# Nanobody variants against a bacterial MBL fold metallo-hydrolase

This site on a bacterial MBL fold metallo-hydrolase mixes nonpolar side chains with glutamines and charged residues across helices and loops. A binder, here a nanobody, has to cover that surface while compensating any polar groups it takes out of water.

Target sequence: MRFSVLGSGSGGNVSYVETRETRILVDAGLSCREIERRLGLLELEPTDVDGIVVTHEHIDHVRGVGVFARRYQVPVLINRATFSRCSGSIGNIPTPVFFNTGETLTFKDVEIHFISKCHDAADPVALTLSCDGYKLGLVTDLGRPTSLILDSIQGCDALVLEFNHDTEMLELGPYPLELKRRIRGPDGHLSNEQAAQILEMVAHEHLELIVLAHLSEVNNREQLAYREAKRIVEKACPRGPSIIVSTQNDPIPLVHIGAKAEGVSR

Starting nanobody: QLQLVESGGGLVQAGGSMRLSCAASGFILSGLSGWHRQAPGKQRELVAKIFADFAKYDDSVKGRFTISRDNTKNTVYLQMNSLKVEDTAVYYCAAKPFRDRDLDYYWGQGTQVTVSS

Folding the sequences together gives this model.
Amino acid sequence: MRFSVLGSGSGGNVSYVETRETRILVDAGLSCREIERRLGLLELEPTDVDGIVVTHEHIDHVRGVGVFARRYQVPVLINRATFSRCSGSIGNIPTPVFFNTGETLTFKDVEIHFISKCHDAADPVALTLSCDGYKLGLVTDLGRPTSLILDSIQGCDALVLEFNHDTEMLELGPYPLELKRRIRGPDGHLSNEQAAQILEMVAHEHLELIVLAHLSEVNNREQLAYREAKRIVEKACPRGPSIIVSTQNDPIPLVHIGAKAEGVSR
Amino acid sequence: QLQLVESGGGLVQAGGSMRLSCAASGFILSGLSGWHRQAPGKQRELVAKIFADFAKYDDSVKGRFTISRDNTKNTVYLQMNSLKVEDTAVYYCAAKPFRDRDLDYYWGQGTQVTVSS
Repeated sequence: MRFSVLGSGSGGNVSYVETRETRILVDAGLSCREIERRLGLLELEPTDVDGIVVTHEHIDHVRGVGVFARRYQVPVLINRATFSRCSGSIGNIPTPVFFNTGETLTFKDVEIHFISKCHDAADPVALTLSCDGYKLGLVTDLGRPTSLILDSIQGCDALVLEFNHDTEMLELGPYPLELKRRIRGPDGHLSNEQAAQILEMVAHEHLELIVLAHLSEVNNREQLAYREAKRIVEKACPRGPSIIVSTQNDPIPLVHIGAKAEGVSR
Repeated sequence: QLQLVESGGGLVQAGGSMRLSCAASGFILSGLSGWHRQAPGKQRELVAKIFADFAKYDDSVKGRFTISRDNTKNTVYLQMNSLKVEDTAVYYCAAKPFRDRDLDYYWGQGTQVTVSS
């Protein structure tokens, strides 16, 4: 299993996941042209994408869904509540595939499990993707954890987790008080400190990779998010996972899950 | 003032049961909470932890100990069953407050558990 975060932040979110038989986007929050450009930076072909999975209707997750799906004639995996909220803005979808939150959908050789999450949207989901005994968790745009989220992401070989803001930077930062309250609220975003508590609960000795995602450009710094994550994994994981900070403007390197367990160099 | 106060420790025979309580004051037990123990001459070790009602246990106590939380009493519990002499230790409650600023665990003063044969 290989994956990349093509972009992460308020300007647009897109992840790419690849297995032996399957190539999917998780969200398409950038323009179709920008998604094509970033795939090209990784030497990936947009024509090889088999589908798009949508987590929720916010524009930074769906901006390019319609254009990409029509251009490449790929299915869009989406729940009905999310589709109802964004169908007008994304336009006609050639092949909508409706999933139910809480269930597992098999898409080619990938099992996709959809998990309800606390976020300001109609039916927002986090998800796990499993193939050939490897498991990837994508948990972003989250205001607070639940036992369902924590249980579902146990045993992940790689985890994409939101590290939105440094607590002090948000408090002292330029945002209006009302916006600060919404960001801190249960339907807002995780602080670096709150994300570290999730990581402490789910980290284990076989965790290979953590991607820090959805960092605020205003209320965070890559070094602060990295330091919080590193502090936790040094305690919990003697071998230590790789820690990658994703950004808005550049894809992370294409990462192979399972390479350490197989002894394969990348 | 933020405090954790443990109670419920004491002397118990091997095979017996005991329940520890940890009451928080000055903050809500909504973050990561747990129990640690320190036997004489040994390092402090994790026993159990809980977050959002999801619990994890050290292998040495799995199936015998249960961690739980009561939101109405702002209290974390450790139910200890089938106690062994090896469970003899000082038991410490630890918790992180939900506040965005607080990065470190708060610790109770500890309660002694002694398991006799």

All structures and binding effects described here come from computation and remain to be checked by experiment. Numbering runs sequentially along each chain, without an antibody scheme. Mutations are always in the binder, and residues numbered above 117 belong to the target.

Variant 1. S30D/F98W changes CDR1 and CDR3 of the starting design, which cannot be placed reliably on the target, so the old contacts are unknown. Computed binding goes up sharply, and both mutations are kept. Trp98 lies against target Arg144, Pro145, Leu190, Gln194, Gln197 and Ile198, with a backbone hydrogen bond to Gln194, while Asp30 finds no lasting partner. The broad indole probably anchors the complex by bridging loop and helix, though this pair does not separate the two contributions.

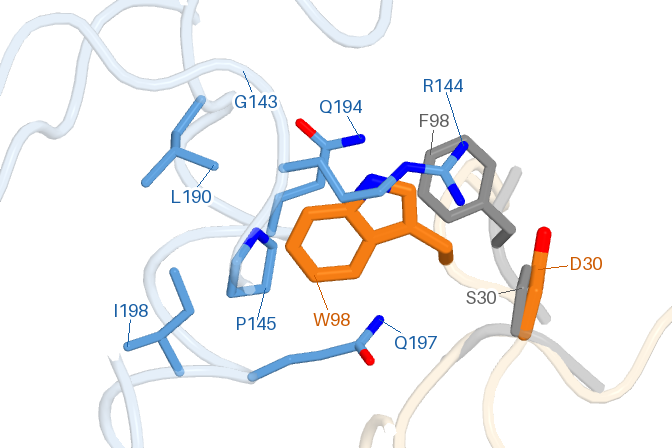
F98W/S30D, with old side chains in gray, new ones in orange and target residues, including Arg144, Pro145, Leu190 and Gln194, in blue. These views use one predicted model apiece and draw its polar contacts as dashes; only those that persist from model to model count as bonds in the text.

Variant 2. F51L replaces a CDR2 phenylalanine resting on target Pro145, Leu150 and Met201. The modelled interaction gets much stronger, making this the best design so far. Leu51 keeps those partners and adds Gln197 and Ile198. Binder Leu32 also reaches Gln197, and Ala52 settles against Pro145 and Thr146. The smaller, branched side chain seems to fit this hydrophobic patch better than a flat ring, letting its neighbours approach.

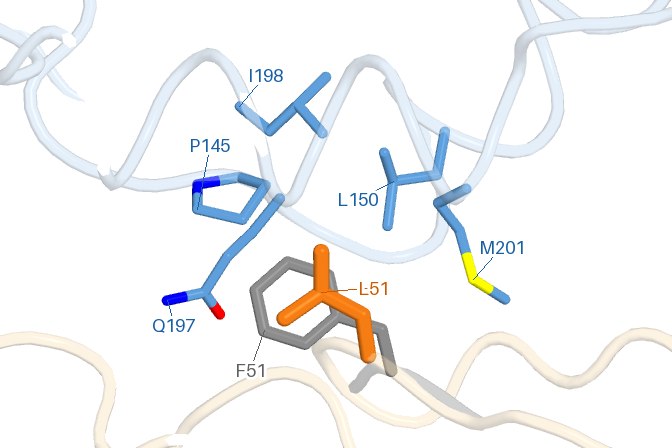
F51L beside target Pro145, Leu150, Gln197, Ile198 and Met201.

Variant 3. I50P/Y105L alters CDR2 Ile50, which grazes target Met201, and CDR3 Tyr105, which lies against Glu200 and hydrogen-bonds to it. The pair is predicted to be severely damaging and is dropped. No reliable binding arrangement remains from which to read contacts. Proline may distort the strand leading into Leu51, but its effect is not isolated.

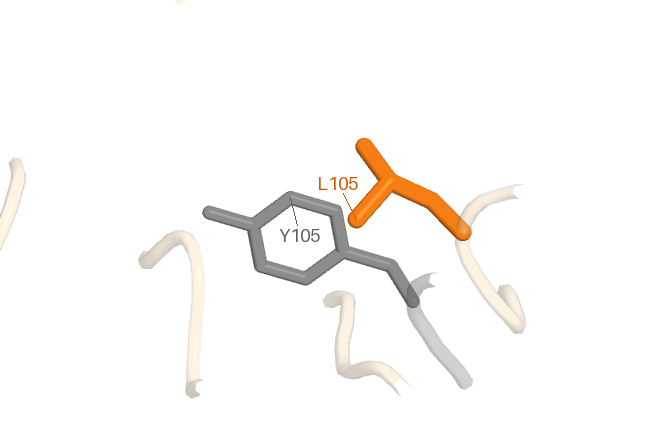
Y105L, with the old binder laid onto the new pose and no target residue near enough to draw.

Variant 4. L51I/F54N changes Leu51, on its hydrophobic patch, and CDR2 Phe54, which covers target Ser147, Leu150, Asp151, Gln154 and Met201. Computed binding goes down, so neither is kept. Ile51 holds only Pro145 and Met201, while Asn54 hydrogen-bonds to Asp151 but loses Gln154. The new bond apparently cannot repay the packing lost with a differently branched isomer and a smaller, polar residue.

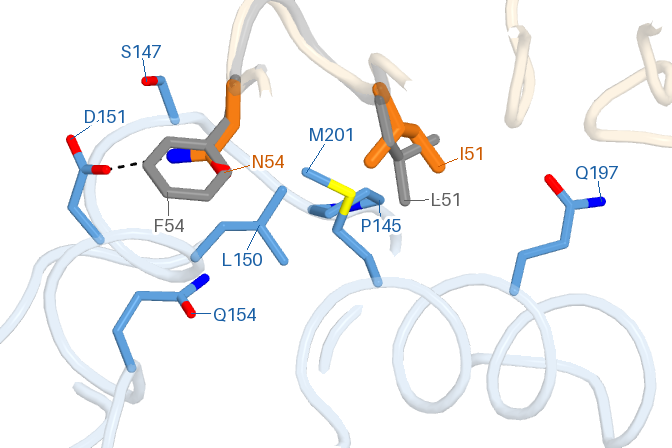
F54N/L51I among target residues including Pro145, Leu150, Asp151 and Met201.

Variant 5. P97L/R101N falls in CDR3, where the Pro97 backbone hydrogen-bonds to target Gln197, and Arg101 touches Thr167 and forms a salt bridge with Glu168. The modelled interaction gets much weaker, and the pair is discarded. Leu97 has no stable contact, and Asn101 meets Glu168 through a hydrogen bond. Despite new contacts from Leu32 to Met201 and Trp98 to Glu193, the indole leaves Pro145, Leu190 and Gln194. Proline's rigidity may help position Trp98, although the lost charge could also matter.

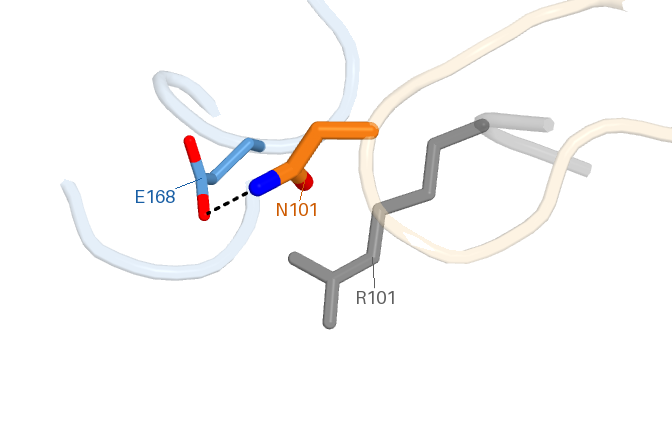
R101N near target Glu168, with the old binder laid onto the new pose.

Variant 6. L103E/Y105V replaces CDR3 Leu103, which leans on target Glu228 and Arg231, and Tyr105, the partner of Glu200. Computed binding is essentially unchanged, and variant 2 stays the best design so far. Neither new residue engages the target steadily, while binder Leu32 gains Met201. The old contacts appear dispensable, unless that gain offsets their loss. This also makes Pro50 the likelier cause of the decline in variant 3.

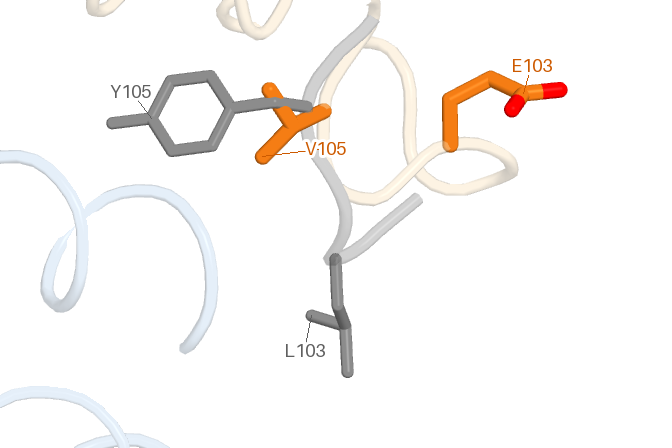
L103E/Y105V, with the old binder overlaid on the new pose and no target residue within drawing range.

Variant 7. R99D/D100S changes CDR3 Arg99, which hydrogen-bonds to the backbone of target Arg184, and Asp100, which only brushes Glu193. The pair is predicted to be advantageous and is carried forward. Asp99 hydrogen-bonds to Gln194, Ser100 stays marginal, and Leu32 picks up Met201. Removing like charges near Arg184 and Glu193 may help alongside the new bond, but neither mutation can be credited alone.

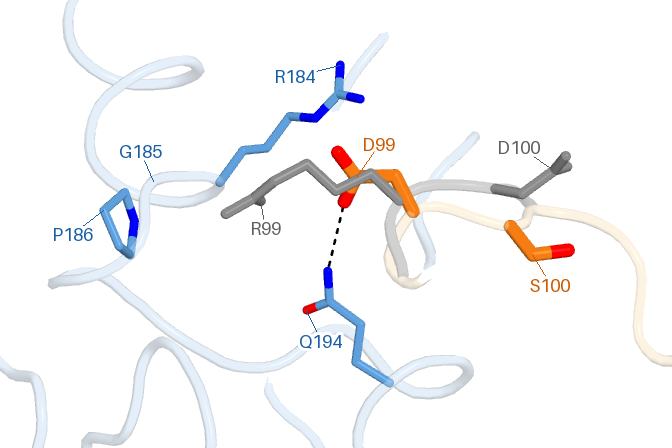
R99D/D100S with target Arg184, Gly185, Pro186 and Gln194.

Variant 8. W98M exchanges the indole that spans target Arg144, Pro145, Leu190, Gln194, Gln197 and Ile198. The modelled interaction gets weaker, and tryptophan stays. Met98 reaches only Pro145 and Gln194. Since this mutation comes alone, it suggests that hydrophobicity is insufficient here without a broad surface.

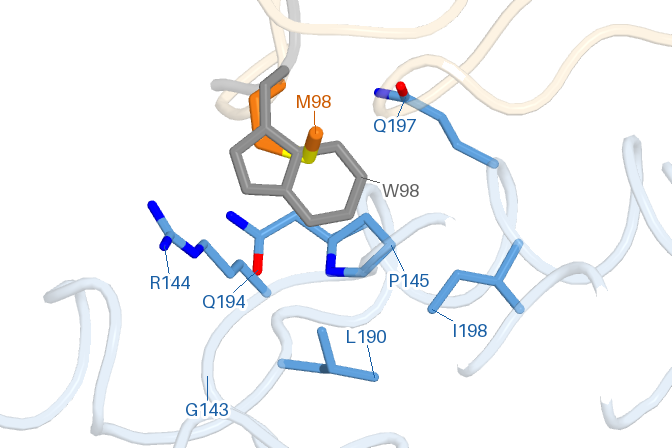
W98M amid target residues including Arg144, Pro145, Leu190, Gln194 and Ile198.

Variant 9. L51M/W98Q alters Leu51 and Trp98, which share target Pro145, Gln197 and Ile198. Computed binding falls steeply, and both mutations are set aside. Met51 keeps all of leucine's partners, whereas Gln98 hydrogen-bonds to Gln194 and, through its backbone, Gln197, but gives up most of the indole's packing. Binder Ala52, Asp99 and Arg101 lose contacts, while Lys96 and Leu103 gain some. The contacts implicate position 98, though methionine's flexibility could add a cost.

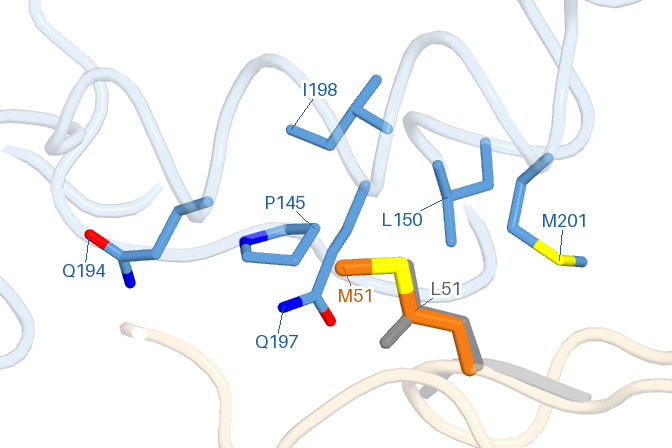
L51M with target Pro145, Leu150, Gln194, Gln197, Ile198 and Met201.

Variant 10. D30Y/L32H lies in CDR1, where Asp30 skims target Arg144, and Leu32 sits against Gln197, Glu200 and Met201 with a backbone hydrogen bond to Gln197. This combination is predicted to be highly damaging and is not retained. Tyr30 meets Arg144 and bonds to the Pro145 backbone, while His32 bonds to Glu200 but leaves Met201. Binder Leu51 loses Gln197, and Arg101 loses a salt bridge with Glu171. The new rings may make their local bonds at the expense of the overall fit.

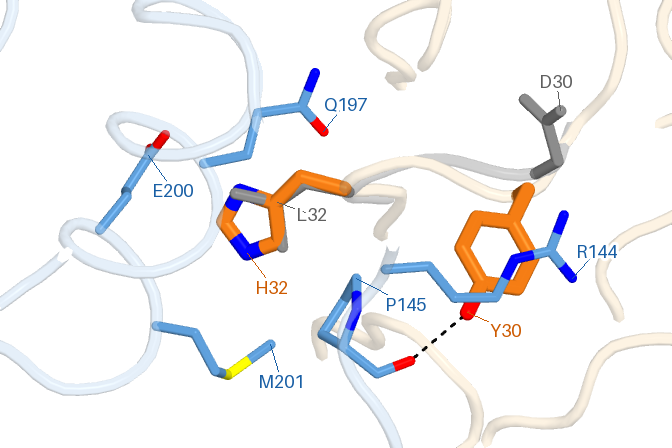
L32H/D30Y beside target Arg144, Pro145, Gln197, Glu200 and Met201.

Variant 11. L32N/W98L replaces Leu32, against target Gln197, Glu200 and Met201, and Trp98, on the surface around Pro145 and Gln194. The result is a weaker modelled interaction, leaving variant 7 in place. Asn32 adds hydrogen bonds to Glu200 and the Gln197 backbone, and binder Lys96 pairs with Glu200. Leu98 bonds to Gln197 through its backbone but covers only Pro145 and Gln194. Polar gains again seem unable to replace lost packing.

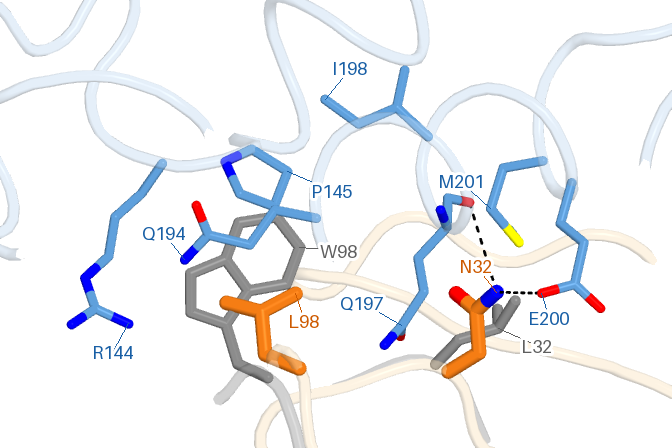
W98L/L32N with target residues including Pro145, Gln194, Gln197 and Glu200.

Variant 12. W98L alone removes the indole lying between the target's Arg144 loop and Gln194 helix. Computed binding drops, and the mutation is rejected. Leu98 touches Arg144, Pro145 and Gln194 and makes a backbone bond to Gln197, but misses Leu190 and Ile198. Leucine is probably too small, which could also explain variant 11 without any penalty from Asn32.

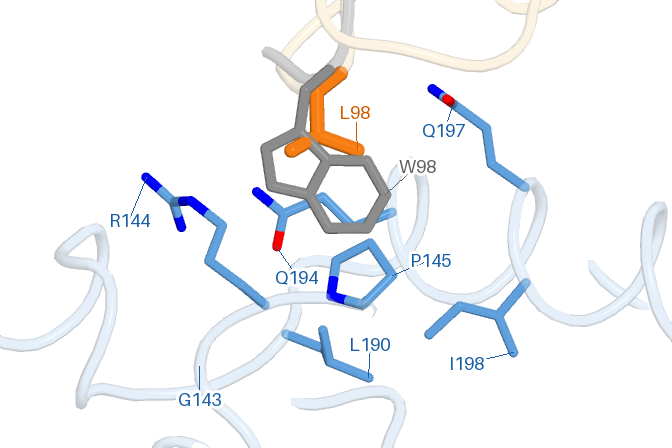
W98L among target residues including Arg144, Pro145, Leu190, Gln194 and Ile198.

Variant 13. D53T/F54L changes CDR2 Asp53, in slight contact with target Ser147, and Phe54, whose ring extends over Ser147, Leu150, Asp151, Gln154 and Met201. The pair is predicted to be damaging and is left out. Thr53 gains hydrogen bonds to Ser147, but Leu54 retains only Leu150 and Met201, and binder Leu32, Leu51 and Ala52 all lose packing. Together with variant 4, this suggests a preference for the ring at 54, although neither variant isolates it.

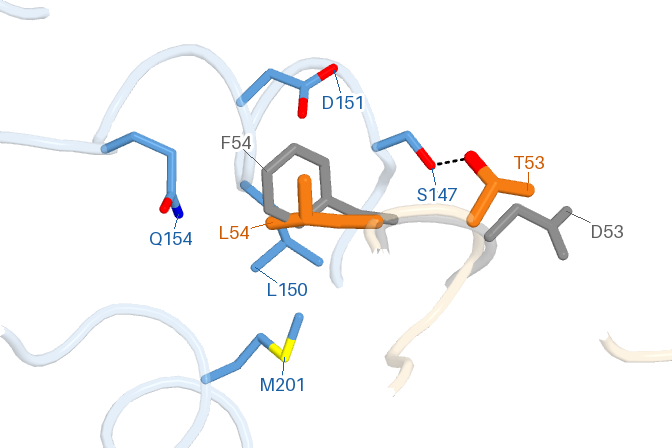
F54L/D53T beside target Ser147, Leu150, Asp151, Gln154 and Met201.

Variant 14. W98S/Y105K replaces Trp98, spread over target Pro145, Leu190 and their neighbours, and Tyr105, bonded to Glu200. The modelled interaction weakens, so neither mutation is adopted. Lys105 forms a salt bridge with Glu200, but Ser98 hardly reaches the target, and Asp99 loses its bond to Gln194. An ion pair probably cannot make up for the surface left uncovered.

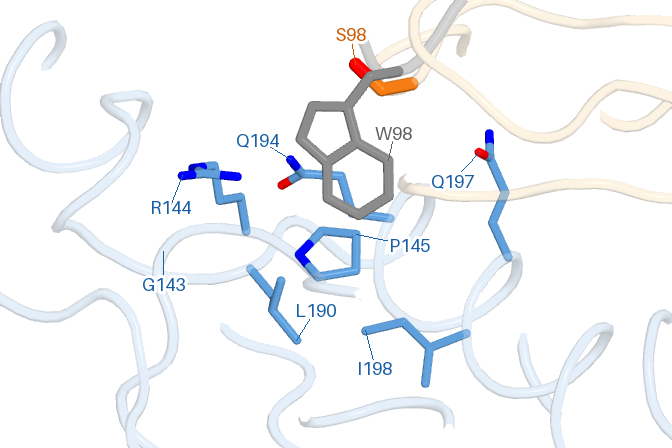
W98S with target residues including Arg144, Pro145, Leu190, Gln194 and Gln197.

The best design overall is variant 7, carrying S30D/F51L/F98W/R99D/D100S. Its computed binding is far stronger than that of the start, and its interface is predicted with confidence.

Final nanobody: QLQLVESGGGLVQAGGSMRLSCAASGFILDGLSGWHRQAPGKQRELVAKILADFAKYDDSVKGRFTISRDNTKNTVYLQMNSLKVEDTAVYYCAAKPWDSRDLDYYWGQGTQVTVSS

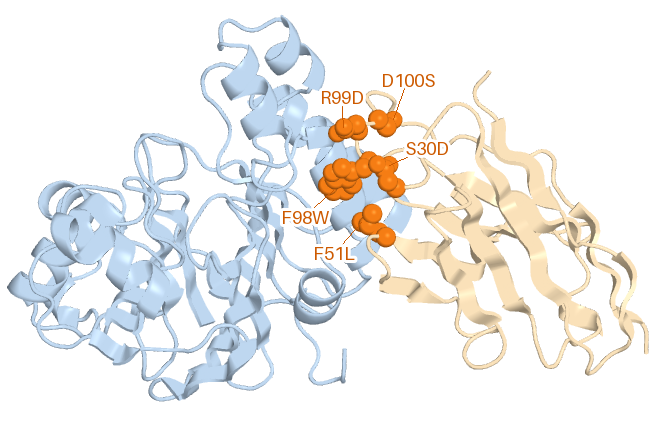
The whole final complex, with the target pale blue, the binder pale orange and side chains that differ from the start as orange spheres.

The predictions favor a binder built around close packing at positions 51 and 98. Position 98 wants a broad aromatic surface reaching target Pro145, Leu190 and Ile198, and tryptophan outperforms both methionine and leucine in single mutations. Position 51 prefers leucine to phenylalanine against Pro145, Leu150, Ile198 and Met201. Paired mutations give less direct support for an aromatic Phe54, a rigid Pro97, a nonpolar Leu32, and Asp99 with Ser100 near target Gln194 and Glu193. Binder positions 103 and 105 look more open to change.

The models argue against shrinking Trp98 and, less certainly, against proline at 50 or rings at both 30 and 32. They also disfavor trading packing for polar contacts: variants that gave up surface at 54 or 98 have weaker computed binding even when they gain hydrogen bonds or a salt bridge.